# Designing a minibinder against a Peptidase A2 domain-containing protein

The target is a Peptidase A2 domain-containing protein from a Thermoproteota archaeon.

Target sequence: MRVPYSREYDPPAPVIEVTVKPPKGKGVRVKALIDSGADISAFPRELLRELKLVPGSLVKVQGYDGSIEEIYSYFIEVDVKGIVKDIVEAVPGEHMLLGRNFLRLVNVTLRGKENELEIVDP

Starting binder sequence: SMYLAMPLLAQIEAELIQEEGVDASNVNVSEGSQEEFKEAVKKISKIKDKKEMEAALLKLAKKFGAKEFVKLFKKVSKELVKWLFNQ

Structure prediction before any mutation:
């Protein structure tokens, strides 16, 4: 699957559409940034609360100022249509990020000269 | 149900880490212990009374020990949630 970068970012960024779903209930379609610099995926607290997710575990995250915070993770089903559907651990954050715990499930090619990405599960 | 058991497990883990200062980073747990823990949690999740379920989970934490419990939960929590999605 080939996806143009999102021009909502400057410079344009690799953003994909995913459906996020709790164990019971309807999924919500969202756009999330591919972030190979993040150990763990993140979604806004409002989304995690709306989906009534199962808490995972207490994890340490580093704040912008270098401080360490302990917050609950959550388990959420992430579905990229026709590519992958699996359970991903995520923390509350300001942005919708797909970190390395998601990226390990797929092959992503960043074609920066074309402002597009390719995502496949070979 | 596992919908009740997982939040209780997460709460127990949080109290061990945050209030008692448990650090499981250097703890190793066998595949046998991981399987035993998963099966125990699945069995405990069938308890209908919330207070009885919580007491059983606390007993499970004491059985394995605080550091091992924290490590086991972190290792198997995704698998328990996958089991829940398939029920």
């Amino acid at each position: 699957m080939r996806v143009p970068y999102s021009r909502e970012y400057d410079p344009p960024a690799p953003v994909i559409e995913v459906t996020v779903k709790p164990p019971k209930g309807k999924g919500v379609r969202v756009k999330a940034l591919i972030d190979s610099g993040a150990d763990i995926s993140a979604f806004p607290r409002e989304l995690l609360r709306e989906l009534k997710l199962v808490p995972g575990s207490l994890v340490k995250v580093q704040g912008y100022d270098g401080s360490i915070e302990e917050i609950y993770s959550y388990f959420i089903e992430v579905d990229v249509k026709g590519i992958v559907k699996d359970i991903v651990e995520a923390v509350p954050g300001e942005h919708m990020l797909l970190g390395r715990n998601f990226l390990r499930l797929v092959n992503v090619t960043l074609r920066g000269k074309e402002n597009e990405l390719e995502i496949v599960d070979p | 149900s596992m919908y009740l058991a997982m939040p209780l497990l997460a709460q127990i883990e949080a109290e061990l880490i945050q209030e008692e200062g448990v650090d499981a980073s250097n703890v190793n747990v066998s595949e046998g212990s991981q399987e035993e823990f998963k099966e125990a949690v699945k069995k405990i999740s069938k308890i209908k009374d919330k207070k009885e379920m919580e007491a059983a989970l606390l007993k499970l934490a004491k059985k394995f020990g605080a550091k091992e419990f924290v490590k086991l939960f972190k290792k198997v929590s995704k698998e328990l949630v996958k089991w829940l999605f398939n029920q």

All structures and binding effects described here are computed, and only experiments could confirm them.

## Mutant 1

How does the starting binder respond to E13Y and I17M in helix 1, together with K78Q in helix 4?

Result: The mutant ranks worse, and the starting design remains the parent. In the parent, binder E13 hydrogen-bonds to the backbone of target L58, and I17 lies against that leucine. Binder K78 touches target F75 and I87 and bonds to the I87 backbone. Glutamine would remove a positive charge near target R104, but the mutant cannot be placed reliably, so the three effects remain unresolved.

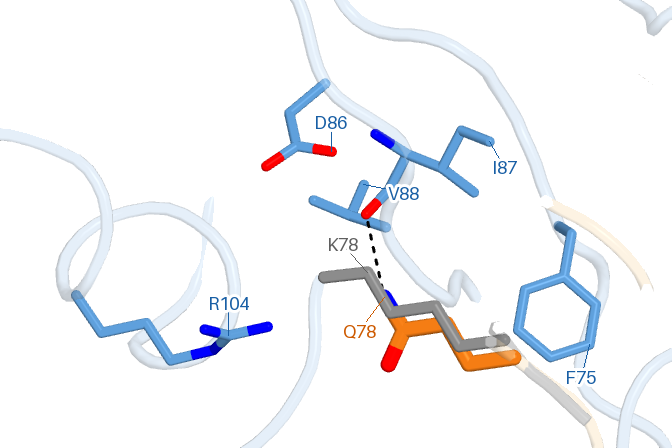
K78Q near target F75, D86, I87 and R104, with the old side chain in gray, the new one in orange and target residues in blue. These views use one predicted model apiece and draw its polar contacts as dashes; the text counts only contacts that most of the models share.

## Mutant 2

What does E13D do on its own?

Result: Predicted affinity is lower. Aspartate keeps the charge of glutamate but is one carbon shorter. It may struggle to reach target S57 and the L58 backbone as E13 does, although the modelled complex is too uncertain to show this.

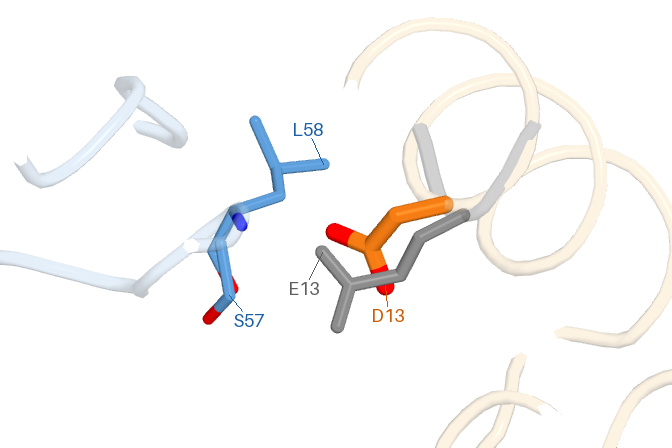
E13D beside target S57 and L58, with the mutant laid onto the parent's pose.

## Mutant 3

What is the effect of pairing P7L in helix 1 with F85Y in helix 4?

Result: The predicted effect is positive, and this mutant becomes the parent. Binder L7 meets target P55 as the proline did, and leucine generally suits a helix better. Binder Y85 keeps the ring's contacts with target P22, P23, E77 and I87, while adding hydrogen bonds to the backbone of K21 and E77. Elsewhere, binder V81 gains target V54, and binder Y3 loses target P23. Either mutation could account for the improvement.

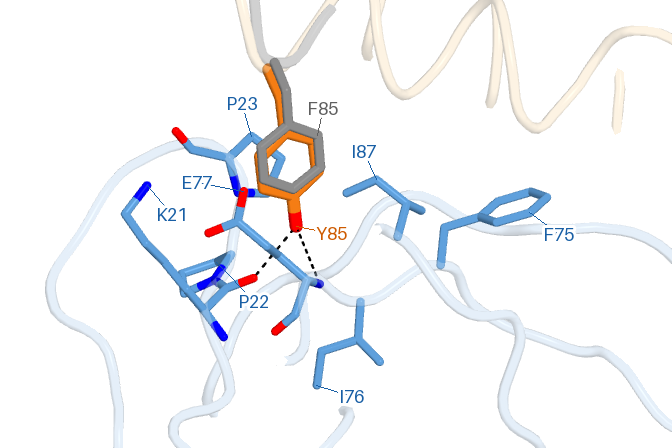
F85Y among target K21, P22, P23, F75, E77 and I87.

## Mutant 4

How does V81K, in helix 4, compare with the new parent?

Result: It scores far below the parent, which is retained. Binder V81 sits against the nonpolar side chains of target V54 and F75. Lysine brings a long, charged side chain to that patch, probably at a cost in both crowding and lost hydration. No dependable binding arrangement emerges for the mutant.

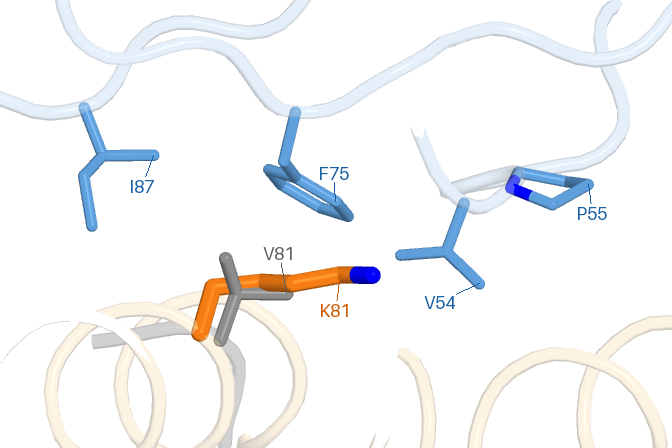
V81K with target V54, P55, F75 and I87.

## Mutant 5

What happens when A10Q, K74G and Y85I are combined?

Result: The combination underperforms badly in silico. In the parent, the backbone of binder A10 bonds to target Y72, and binder K74 bonds to target S57 and the L58 backbone. Glycine cannot replace those lysine bonds and tends to weaken helices. Isoleucine lacks the ring and hydroxyl that Y85 uses around target K21, P22, P23 and E77. With the mutant's position unresolved, any of these changes may be responsible.

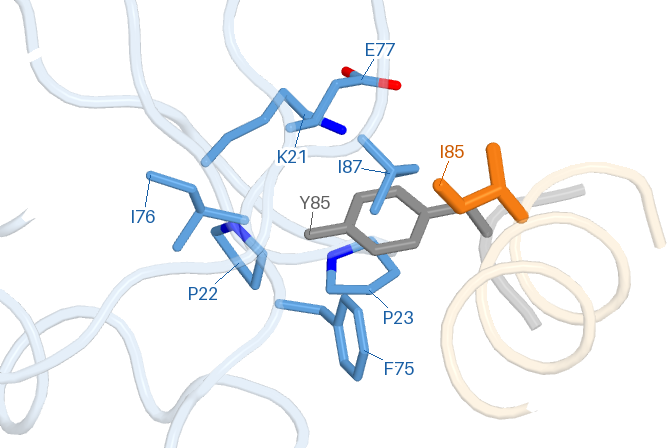
Y85I near target K21, P22, P23, E77 and I87.

## Mutant 6

How does the binder fare with V81A?

Result: Predicted affinity is essentially unchanged, and the parent keeps V81. Alanine still touches target F75 but loses V54, which binder L84 and Y85 now contact. Y85 also trades its bond to the target's E77 backbone for one to the F75 backbone. Neighbours appear able to compensate for a smaller nonpolar residue here.

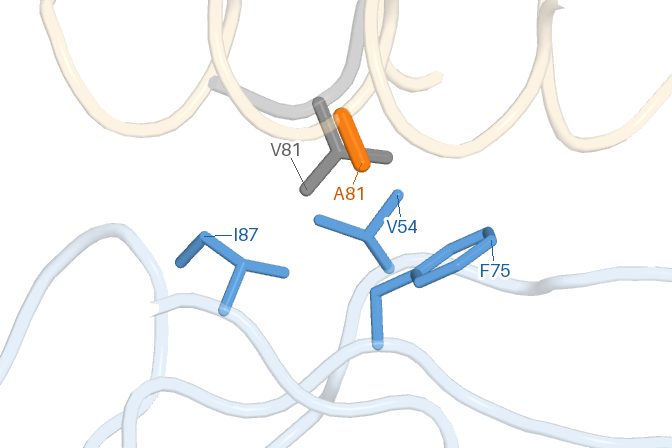
V81A beside target V54, F75 and I87.

## Mutant 7

What follows from F73K in helix 4?

Result: The mutant ranks far better and takes over as parent. Binder F73 merely rests against target G56 and S57, whereas lysine hydrogen-bonds to the G56 backbone and to S57. This stretch of strand offers polar atoms and little greasy surface, which probably explains the preference for a flexible donor.

Other contacts shift too. Binder Y3, A14 and Y85 gain contact with target L53, L58 and K21, respectively. Binder E13 loses its bond to the target's L58 backbone, and the backbone of binder A10 no longer bonds to target Y72.

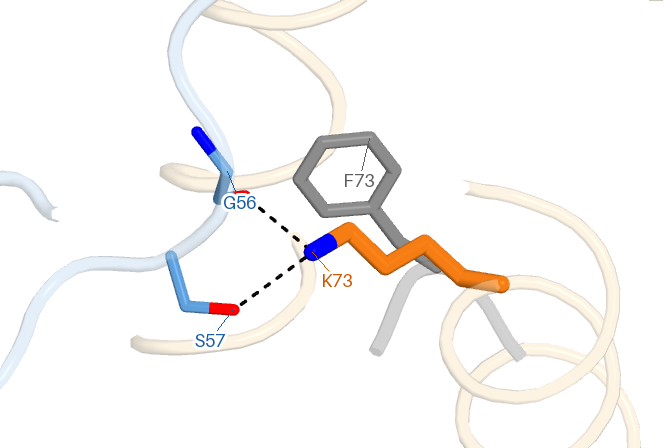
F73K next to target G56 and S57.

## Mutant 8

How do M6Q and A10N, both in helix 1, affect the design?

Result: The predicted effect is strongly negative. Binder Q6 still touches target V54, though with a more polar side chain. N10 stays against target Y72, bonds to it through its own backbone, and also bonds to the target's P55 backbone. Meanwhile, binder Y3 loses target L53, A14 loses target L58, and E13 loses its bond to target S57. The added bonds may not repay a disturbed fit along the helix.

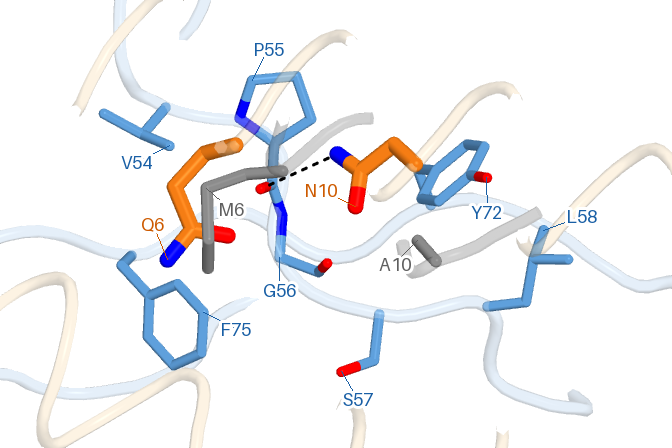
A10N and M6Q with target V54, P55, G56, S57, L58, Y72 and F75.

## Mutant 9

What does V81A do when joined by Y85L?

Result: The pair scores below the parent. Binder A81 keeps target F75 but gives up V54 and I87. Binder L85 touches target P23, V54 and I87, yet loses P22 and the backbone hydrogen bonds to K21 and E77. The salt bridge from binder K78 to target D86 also disappears. Since V81A was neutral in an earlier parent, losing the tyrosine is the likelier cause, though it is not isolated here.

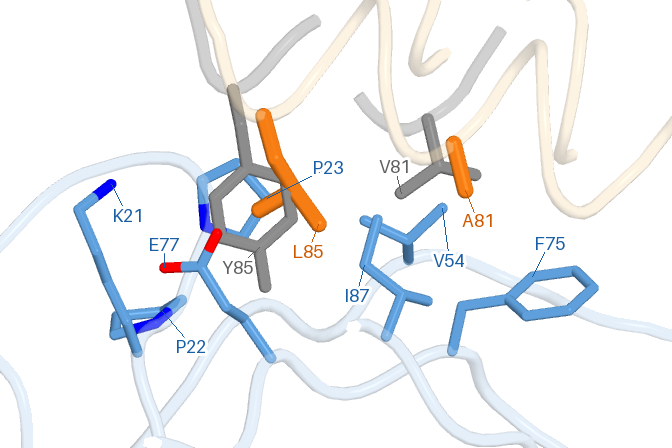
Y85L and V81A among target K21, P22, P23, V54, F75, E77 and I87.

## Mutant 10

Where does the combination of E13A and Y85Q rank?

Result: It ranks far worse, and the prediction settles on no trustworthy complex. Alanine cannot make the hydrogen bond from binder E13 to target S57. Glutamine can form hydrogen bonds, but lacks the broad ring that Y85 lays against target P22, P23 and I87. That loss is a plausible cause, though the two mutations cannot be separated.

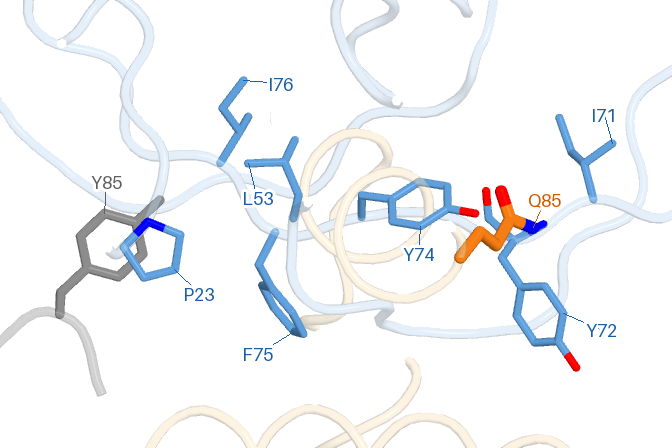
Y85Q with target P23, L53, Y72, Y74 and F75, the mutant being laid onto the parent's pose.

## Mutant 11

What is the consequence of Q18N in helix 1?

Result: The mutant scores about level with the parent, which stays in place. Binder Q18 hydrogen-bonds to target E70, while the shorter asparagine only grazes L58 and E70. Binder Y3 also loses target L53, and V81 loses target V54. The bond to E70 seems to contribute little, perhaps because water competes for it at the interface edge.

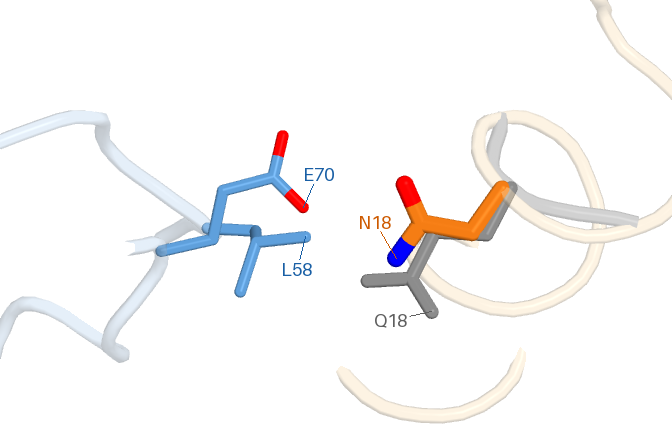
Q18N near target L58 and E70, with the parent binder laid onto the mutant's pose.

## Mutant 12

How does the design respond to A10S in helix 1, with A66K and L84Y in helix 4?

Result: Predicted affinity is lower. Binder S10 exchanges alanine's contact with target Y72 for hydrogen bonds to the backbone of P55 and G56. Binder Y84 keeps target P23 and adds V54, while position 66 makes no lasting target contact in either form. These contacts do not explain the decline, although serine's weaker preference for helices could contribute.

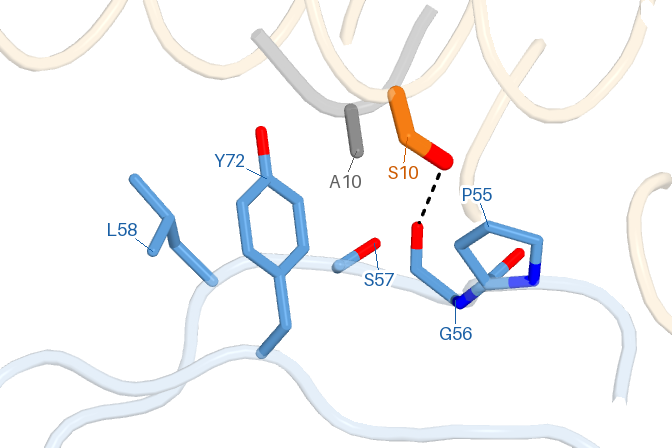
A10S beside target P55, G56, S57, L58 and Y72.

## Mutant 13

What comes of making Y3A, K73N and K82W together?

Result: The mutant scores far below the parent, and its placement on the target is uncertain. Alanine removes the ring with which binder Y3 covers target L53, V54 and P55. Asparagine may be too short to reproduce the bonds from binder K73 to target G56 and S57. Tryptophan cannot form the salt bridge that binder K82 makes with target D86. Each is a credible cost, but their shares are unknown.

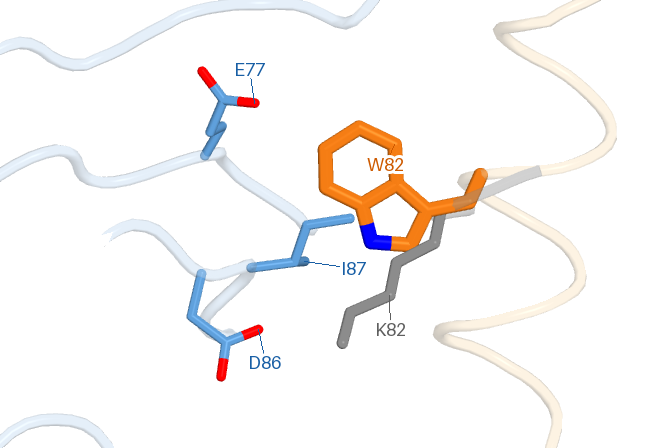
K82W near target E77, D86 and I87.

## Mutant 14

What do the neighbouring mutations A10E and Q11V do?

Result: Predicted affinity is much lower. Binder E10 keeps target Y72, reaches S57 and bonds to the L58 backbone. V11 gives up the glutamine's faint contact with Y72. At the same time, binder E13 and K73 both lose their bonds to target S57, and A14 loses target L58. The larger, charged glutamate may displace useful interactions, and valine, a poorer helix former, could add to the cost.

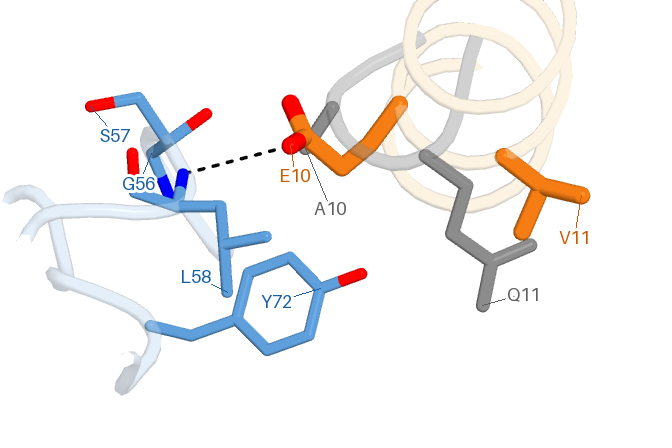
A10E and Q11V with target G56, S57, L58 and Y72.

## Mutant 15

How does M6N perform alone?

Result: It underperforms the parent in silico. Binder N6 still touches target V54, but a short polar amide is probably a poorer partner for valine than methionine is. Binder Y3 loses target L53, while Q18 gains target L58. This single mutation suggests that M6Q may have contributed to the decline in mutant 8.

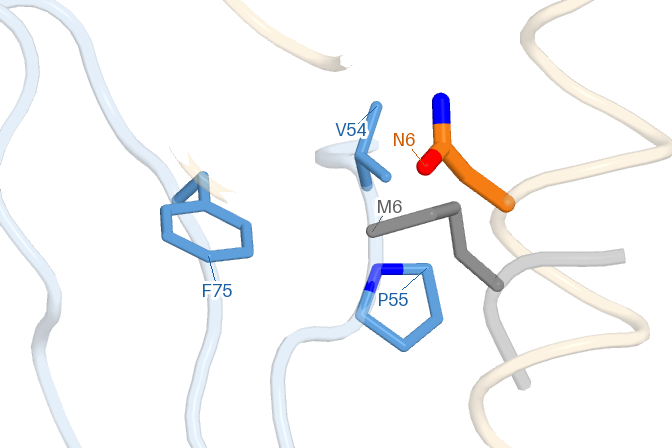
M6N near target V54, P55 and F75.

## Mutant 16

What happens when A10E is accompanied by Q11K and E13A?

Result: The predicted effect is negative. Binder E10 again touches target S57 and Y72 and bonds to the L58 backbone. K11 only brushes target Y72, and A13 loses the glutamate's bond to S57. As in mutant 14, binder K73 loses its bond to target S57 and A14 loses target L58. The repeated pattern points toward E10, although the milder decline suggests that the accompanying mutations also matter.

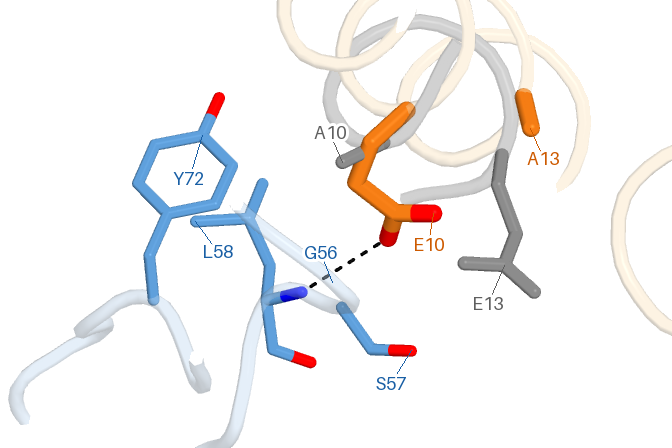
A10E and E13A beside target G56, S57, L58 and Y72.

## Mutant 17

How does M6Y fare in combination with L84A?

Result: The mutant ranks far worse. Binder Y6 spreads across target V54, P55 and F75 and bonds to the backbone of P55 and G56. However, A84 loses leucine's contact with target P23, binder K73 loses its bond to target S57, and Y3 loses target L53. The bulky ring may unsettle its neighbours, or the loss of L84 may dominate.

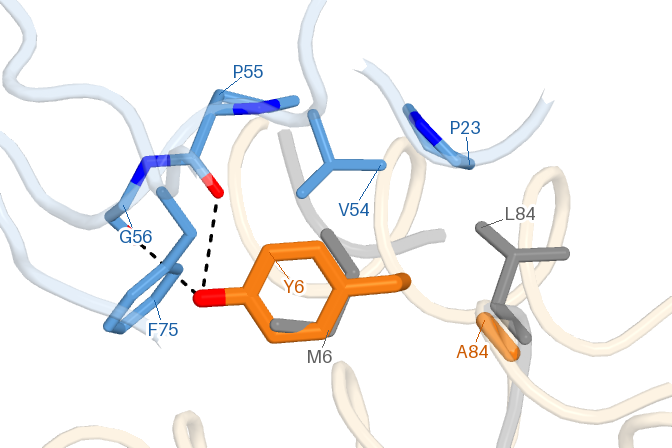
M6Y and L84A with target P23, V54, P55, G56 and F75.

## Mutant 18

What is the combined effect of A10K, E13Y and V81N?

Result: Predicted affinity falls sharply, and no reliable binding mode is found. Lysine replaces the compact binder A10 beside target Y72, and tyrosine replaces E13, which bonds to target S57. Asparagine puts a polar group where binder V81 meets target V54, F75 and I87. A mismatch at 81 would agree with the V81K result, but the other mutations may also count.

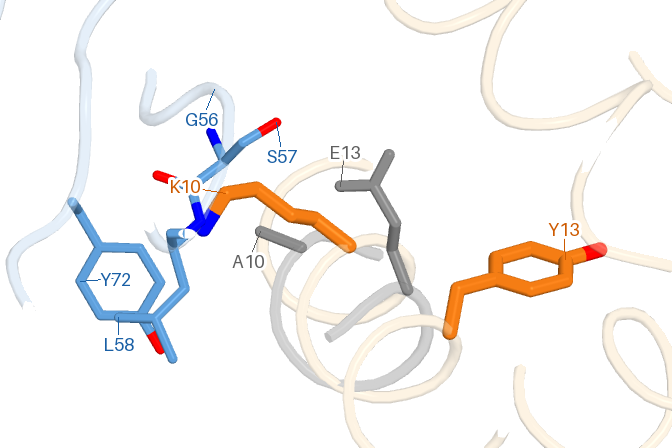
A10K and E13Y near target G56, S57, L58 and Y72, with the mutant laid onto the parent's pose.

## Mutant 19

How do Y3F, A14Y and Q18N, all in helix 1, compare with the parent?

Result: The mutant outperforms the parent in silico and is carried forward. Binder F3 keeps target L53 and V54 and trades P55 for P23. Y14 extends beyond alanine's contact with target L58 to lie against K60 and E70, hydrogen-bonding to E70. N18 gives up its predecessor's bond to E70 and only skims K60, while binder E13 loses its bond to target S57. Q18N alone was neutral, so the gain probably comes from one or both aromatic substitutions.

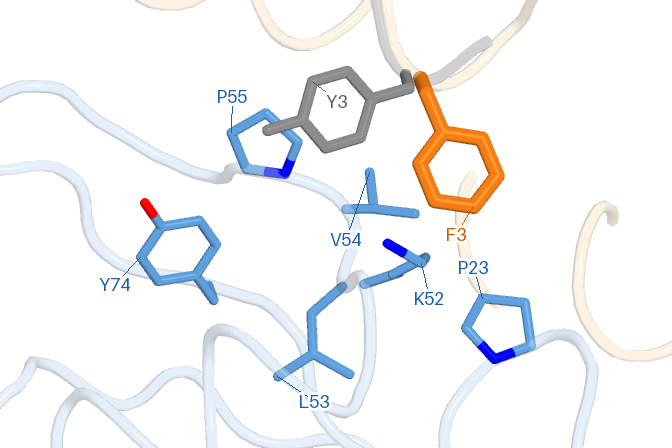
Y3F among target P23, K52, L53, V54, P55 and Y74.

## What the predictions favor

The best design overall is mutant 19, which carries Y3F, P7L, A14Y, Q18N, F73K and F85Y. It ranks far better than the starting binder, and its interface is predicted with confidence.

Final binder sequence: SMFLAMLLLAQIEYELINEEGVDASNVNVSEGSQEEFKEAVKKISKIKDKKEMEAALLKLAKKFGAKEFVKLKKKVSKELVKWLYNQ

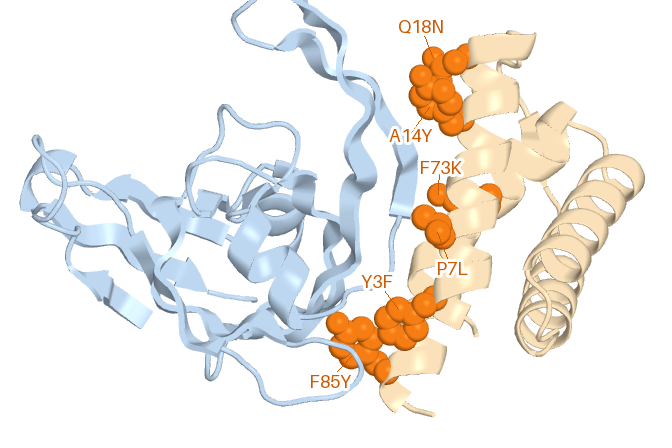
The final complex, with the target in pale blue, the binder in pale orange and side chains that differ from the start as orange spheres.

The predictions favor nonpolar cover for the target surface formed by P23, L53, V54, P55, F75 and I87. Binder F3, M6, L7, V81 and L84 supply it. Position 6 prefers methionine to asparagine, and position 81 tolerates alanine but fares badly with lysine.

Polar groups are favored where they can reach a partner. The clearest case is binder K73, which bonds to target G56 and S57, while binder K78 and K82 pair with target D86. Tyrosine appears to suit mixed surfaces: binder Y85 combines ring contacts with bonds to the target's K21 and E77 backbone, and Y14 covers target L58 and K60 while bonding to E70. Both tyrosines arrived with other mutations, so their individual value is inferred. Position 18 accepts either glutamine or asparagine.

The predictions argue against shortening binder E13 to aspartate and, on evidence from combined mutations, against removing the ring at 85 or putting polar or charged residues in place of A10. New hydrogen bonds do not ensure higher predicted affinity, especially when they come at the expense of the binder's existing hold on target S57 and L58.